Minibinder variants against a PKD domain-containing protein

Target, a PKD domain-containing protein from Bacteroidota: MKRLSLIAIFAFTFAACDKDDGKSIVDCLGESIFLNAHHSISGENPMQVNYSVTYEGSHTLNNTVKWDFGDGTQQTVTGTEVSHTYSQPGNYTATASVKVSVNGATCSSDLHEHVTIQ

Starting minibinder: DDNLSVEQMIAKAFRMKAYYLRVMALEEGGVKVPGFDDKEFTRQFKALMKRVFRKASPAEKEEYAPAIIELILFLKMIEYDN

All structures and binding outcomes here were computed predictions, and none was measured.

The first design made the replacements Y20S and M24A in binder helix 1, which were predicted to be harmless. Tyr20 and Met24 had only grazed target Lys2, whereas Ser20 made a backbone hydrogen bond to target Arg3 and Ala24 rested against that residue. Neither large side chain appeared necessary. The starting sequence remained the current lead.

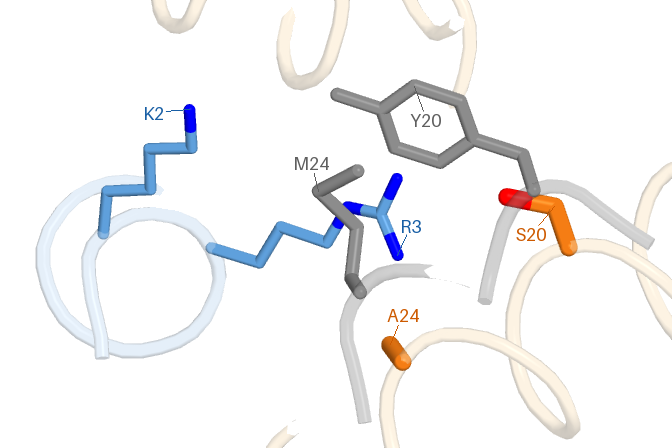
Y20S and M24A, with old side chains in gray, new ones in orange, and target Lys2 and Arg3 in blue. The close-ups each come from a single predicted structure, whose polar contacts are dashed; a bond that most other predictions lack is treated as absent in the text.

F53M in helix 2, with K61H in helix 3, left predicted binding about the same. Phe53 had covered target Val26, Asp27, Gly30 and Phe34, while Met53 reached only the latter two. His61 hydrogen-bonded to target Asp27 in place of a salt bridge. Binder Ala65 and Ile68 picked up target Val26, perhaps compensating, although binder Tyr80 lost target His112 and His114. Neither replacement was kept.

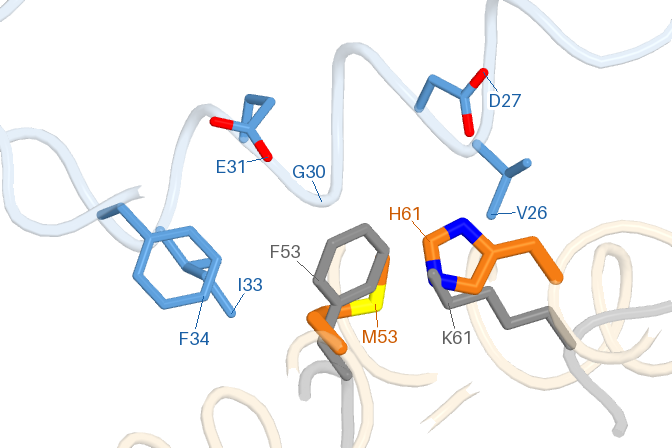
F53M and K61H beside target Val26, Asp27, Gly30 and Phe34.

F53E alone was predicted to impair binding and was dropped. The pose shifted, and Glu53 lay against target Gly30, Ile33 and Phe34, without the ring's contacts to Val26 and Asp27. A carboxylate probably suited this largely nonpolar patch poorly, especially with the target's acidic Asp27 and Glu31 nearby.

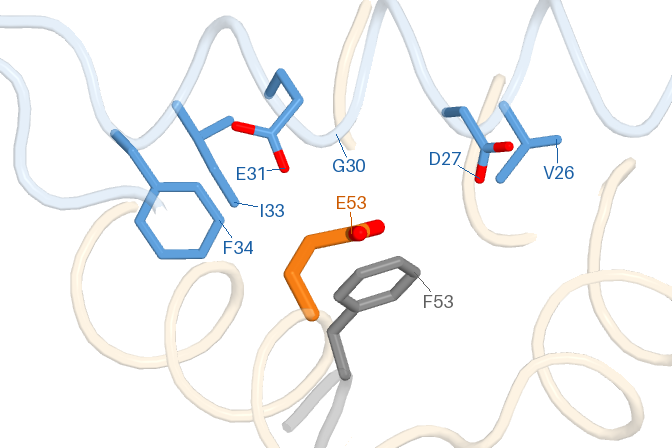
F53E with target Val26, Asp27, Gly30, Glu31, Ile33 and Phe34.

A design with K50Q in helix 2 and D81N in helix 3 outperformed the start in silico and became the current lead. Gln50 gave up the lysine's salt bridge to target Glu56, kept its packing against target Ile33 and Phe34, and added a hydrogen bond to the Ile33 backbone. Asp81 had brushed target Lys2 and Ser5, while Asn81 made no lasting contact. The new hydrogen bond was a plausible cause, but neither replacement was tested alone.

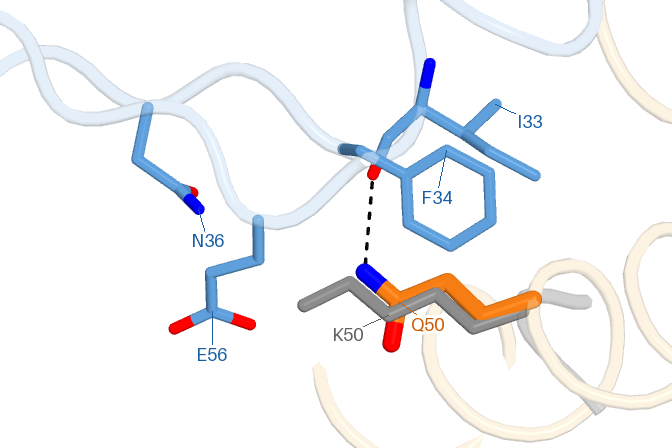
K50Q near target Ile33, Phe34, Asn36 and Glu56.

E27K in helix 1 and I72M in helix 3 produced a large predicted loss and were discarded. Binder position 27 had no stable target contact in either form, and Met72 met target Leu29 and Ile33 just as Ile72 had. The pose moved, however, with binder Phe53 leaving target Asp27 and gaining Ile33. Either the charge reversal or the loss of isoleucine's branched shape could have been responsible, and the contacts did not settle which.

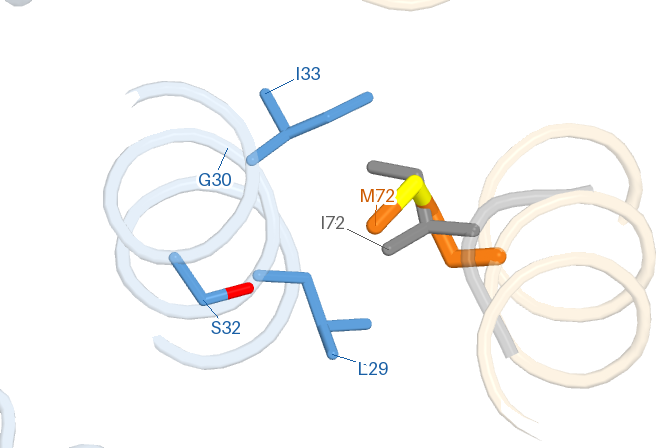
I72M among target Leu29, Gly30, Ser32 and Ile33.

K76H, in helix 3, was predicted to be harmless but was not adopted. Lys76 had leaned on target Phe12 and hydrogen-bonded to target Ser32. His76 lost the former contact but kept the bond and sat against the serine, suggesting that another polar side chain could serve if it reached Ser32.

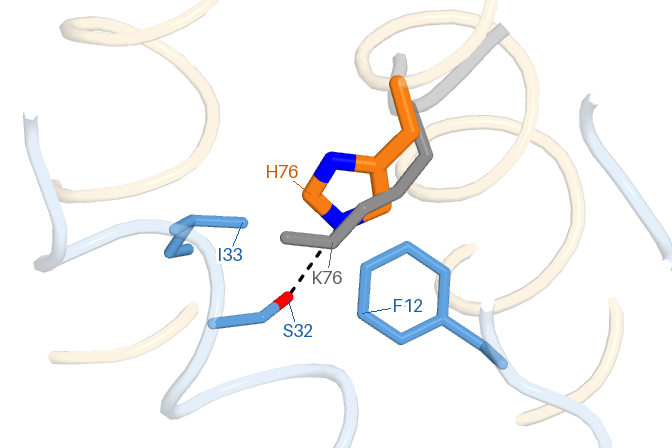
K76H with target Phe12, Ser32 and Ile33.

The helix 1 pair Y20A and E28Q performed on a par with the current lead in silico, so the lead stood. There, Tyr20 had touched target Leu4, and Glu28 had skimmed target Met1 and Arg3. Neither new residue held on to the target, while binder Ile68 gained target Val26. These helix 1 contacts seemed dispensable.

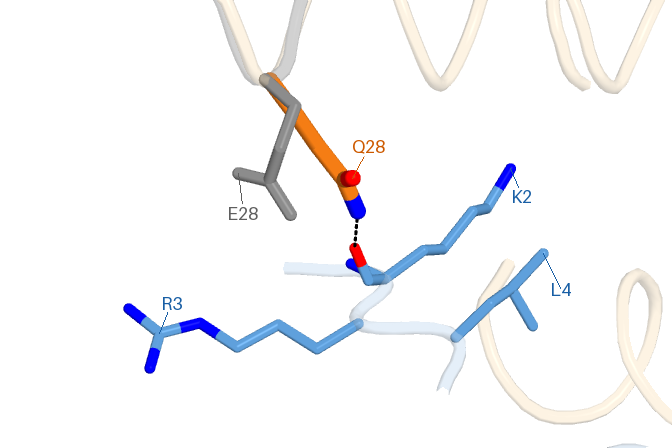
E28Q near target Lys2, Arg3 and Leu4.

Q50L and K76Y together were predicted to be very harmful and were set aside. The binder could no longer be placed reliably on the target, so no new contacts could be read. Leucine could not supply the side-chain hydrogen bond from Gln50 to the target Ile33 backbone, and tyrosine may have been too bulky to reproduce the bond from Lys76 to target Ser32. Their separate effects remained unknown.

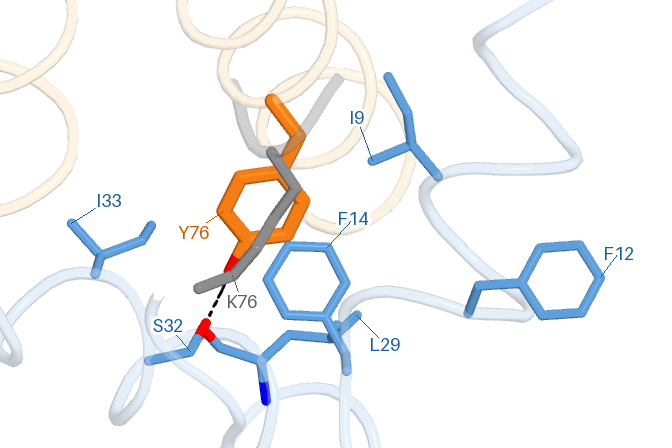
K76Y with target Phe12, Leu29, Ser32 and Ile33 among the surrounding residues.

K61R and I68W, both in helix 3, were predicted to improve binding and joined the current lead. Lys61 had been in marginal contact with target Val26 and Asp27, and Arg61 only grazed Val26. Trp68 packed against Val26, which Ile68 had scarcely reached. Meanwhile, binder Phe53 exchanged target Val26 and Asp27 for Ile33. Covering the valine with a broad indole ring was a likely benefit, though it was not separated from the effect of K61R.

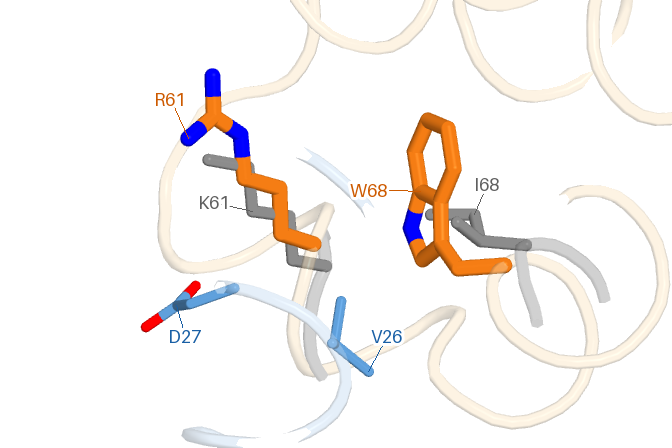
K61R and I68W beside target Val26 and Asp27.

With D38Y and F53K in helix 2, the design underperformed severely in silico and was not kept. Asp38 had formed a salt bridge with target Arg3, and Phe53 had covered target Gly30, Ile33 and Phe34, but the variant yielded no dependable binding arrangement. As with F53E, a charge on that nonpolar patch was probably unfavorable, although removing the salt bridge may also have mattered.

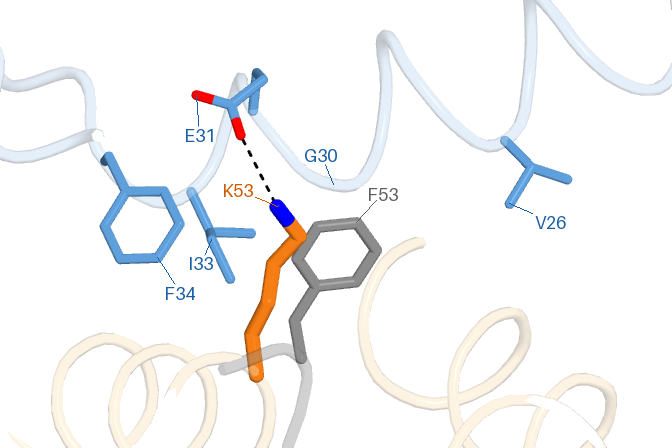
F53K with target Val26, Gly30, Glu31, Ile33 and Phe34.

E28F with K76G gave a predicted loss, leaving the current lead in place. In that lead, Glu28 lay against target Leu4, and Lys76 touched target Leu29 while bonding to Ser32. Neither Phe28 nor Gly76 maintained a target contact, and a new one between binder Met49 and target Ile33 did not make up the difference. The missing Ser32 bond was one candidate cause, and glycine's tendency to loosen a helix was another.

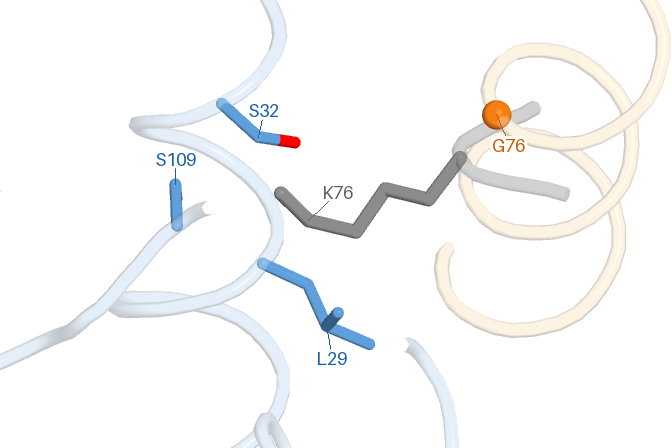
K76G near target Leu29, Ser32 and Ser109.

L73Y, in helix 3, was predicted to be neutral and was not carried forward. Leu73 had nestled against target Phe14 and Leu29, whereas Tyr73 merely brushed target Ile9. The pose shifted, and binder Met77 lost target Ile7. This part of the interface appeared to tolerate rearrangement.

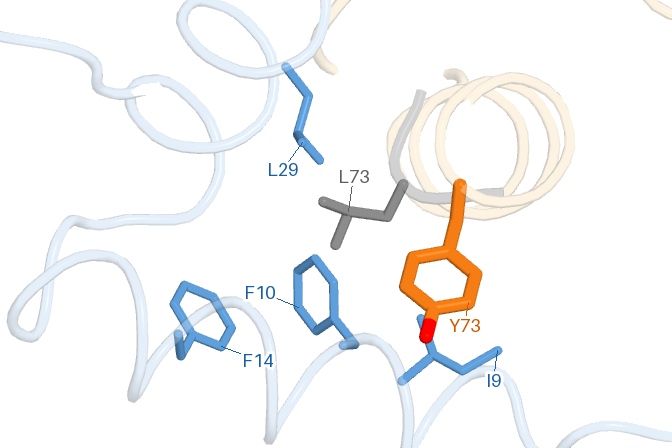
L73Y among target Ile9, Phe10, Phe14 and Leu29.

The helix 1 replacement L21K made no appreciable difference to predicted binding, and the current lead was retained. Leu21 had only a glancing contact with target Ile7, and Lys21 had none that persisted, so there was apparently little to lose.

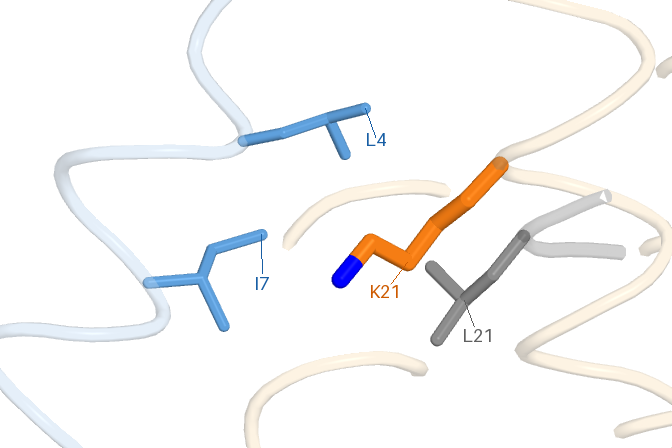
L21K near target Leu4 and Ile7.

A65L, in helix 3, was predicted to be harmful and was rejected. Leu65 pressed against target Val26, which the alanine had hardly touched. However, binder Ile69 lost target Val26 and Leu29, and binder Lys76 lost its bond to target Ser32. The larger side chain may have acted as a wedge, gaining a local contact at the expense of others along the helix.

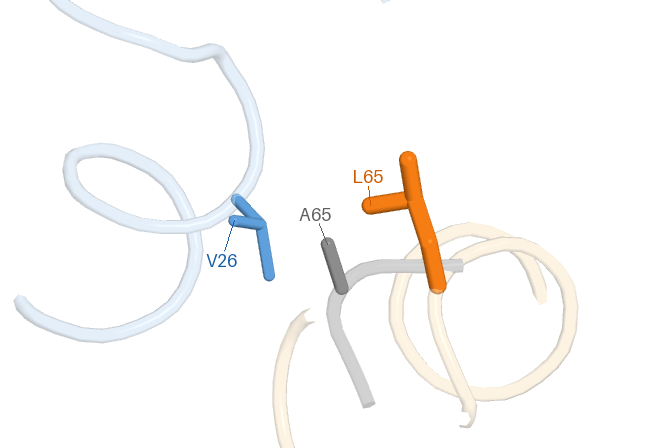
A65L beside target Val26.

M24D combined with K76N underperformed the current lead in silico and went no further. Asp24 turned the methionine's packing against target Arg3 into a salt bridge. Asn76 only skirted target Leu29 and Ser32, without the lysine's hydrogen bond. Asparagine was probably too short, which fitted the histidine and glycine results, but a cost from M24D could not be excluded.

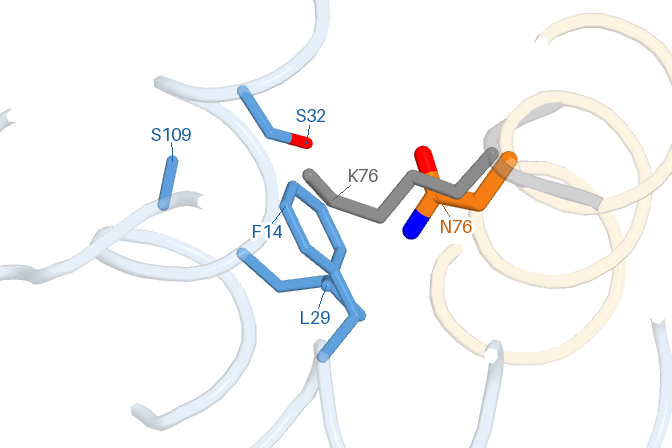
K76N with target Phe14, Leu29, Ser32 and Ser109.

E70Y, in helix 3, was predicted to be harmless and was not retained. Neither Glu70 nor Tyr70 engaged the target, which probably explained the tolerance. Nearby, binder Leu73 gained target Thr13, and binder Met77 moved from target Ile7 to Ile9.

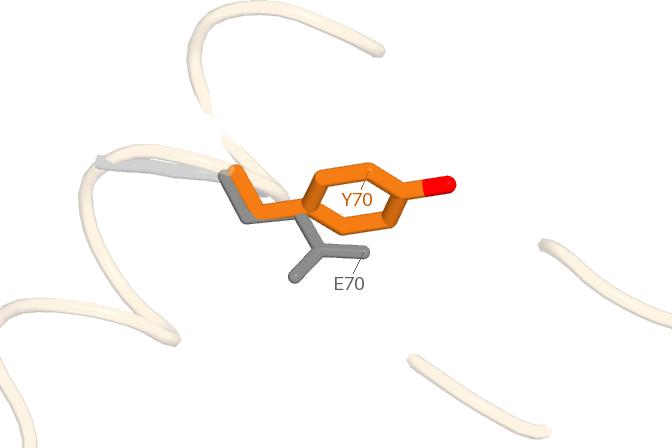
E70Y, with no target residue close enough to be drawn.

F53W brought a predicted gain and entered the current lead. Phe53 had covered target Gly30, Ile33 and Phe34. Trp53 kept those contacts, extended to target Val26 and Asp27, and hydrogen-bonded to target Glu31. Because it was made alone, this replacement could take the credit. The indole apparently suited the site by offering both a wider nonpolar face and an NH donor for its acidic edge.

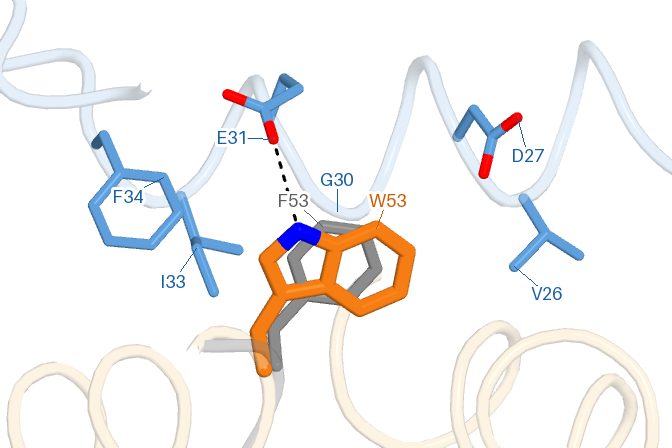
F53W with target Val26, Asp27, Gly30, Glu31, Ile33 and Phe34.

R54N in helix 2 and I72F in helix 3 were predicted to impair binding, and both were dropped. Asn54 still touched target Phe34 but lacked the arginine's hydrogen bond to the target Glu56 backbone. Phe72 added target Gly30 to the isoleucine's contacts with Leu29 and Ile33, while binder Trp53 lost Ile33. The lost bond, crowding by the new ring, or both could have accounted for the result.

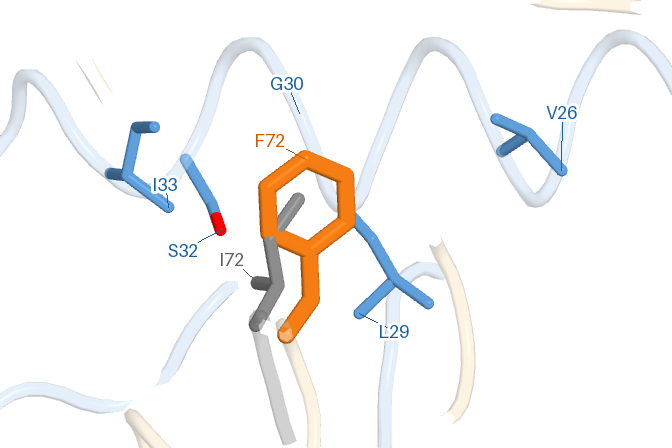
I72F among target Val26, Leu29, Gly30, Ser32 and Ile33.

A design carrying R54I and the helix 3 replacement Y80D underperformed in silico, and the current lead stayed. Ile54 kept target Phe34 but could not bond to the Glu56 backbone. Asp80 preserved the backbone hydrogen bond to target His114 but lost the tyrosine's packing against His112, and binder Trp53 again lost target Ile33. Both designs lacking Arg54 thus shared the same missing bond, hinting at a role for it, though neither isolated it.

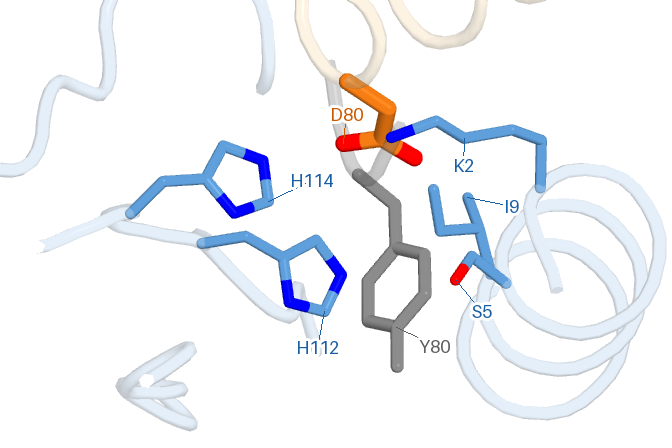
Y80D near target Lys2, Ser5, Ile9, His112 and His114.

The best design overall carried K50Q, F53W, K61R, I68W and D81N. It far outperformed the start in silico, and its interface was predicted with confidence.

Its sequence: DDNLSVEQMIAKAFRMKAYYLRVMALEEGGVKVPGFDDKEFTRQFKALMQRVWRKASPAEREEYAPAWIELILFLKMIEYNN

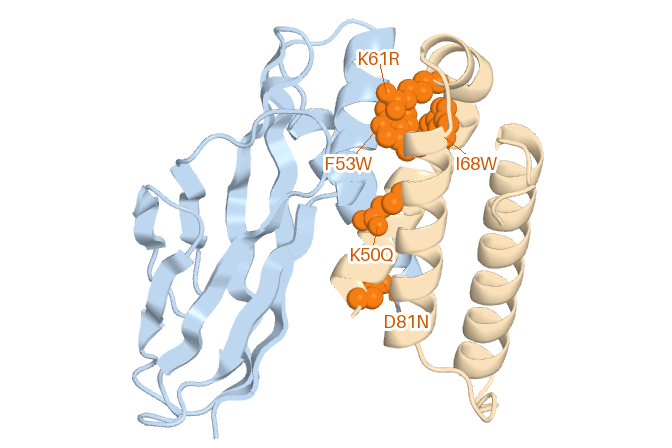
The whole final complex, with the target in pale blue, the binder in pale orange and the side chains that differ from the start as orange spheres.

The predictions favored a binder whose helices 2 and 3 covered the target's helical stretch from Val26 to Phe34 with nonpolar side chains, edged by hydrogen bonds. The clearest preference was at binder position 53, where tryptophan did best and phenylalanine or methionine was serviceable. Binder Trp68, Ile69, Ile72 and Leu75 completed the cover over target Val26, Leu29 and Ile33, with a small alanine preferred to leucine at position 65.

Around that core, the favored polar residues were those able to reach their partners: binder Gln50 to the target Ile33 backbone, Arg54 to the target Glu56 backbone, and lysine or histidine at 76 to target Ser32. Binder Tyr80 supplied a ring against target His112. Much of this evidence came from paired replacements. Binder Lys46 also bonded to target Leu35 and Asn36 but was never varied, and Asp38 formed a salt bridge with target Lys2 in the final model.

The predictions argued against charge at binder position 53 and bulk at 65. Less certainly, they disfavored methionine or phenylalanine at 72 and side chains that gave up the hydrogen bonds at 50, 54 or 76. Positions 20, 21, 70 and 73 tolerated the replacements tried without a predicted gain, and an added contact was no assurance of improvement when it came at the cost of existing ones.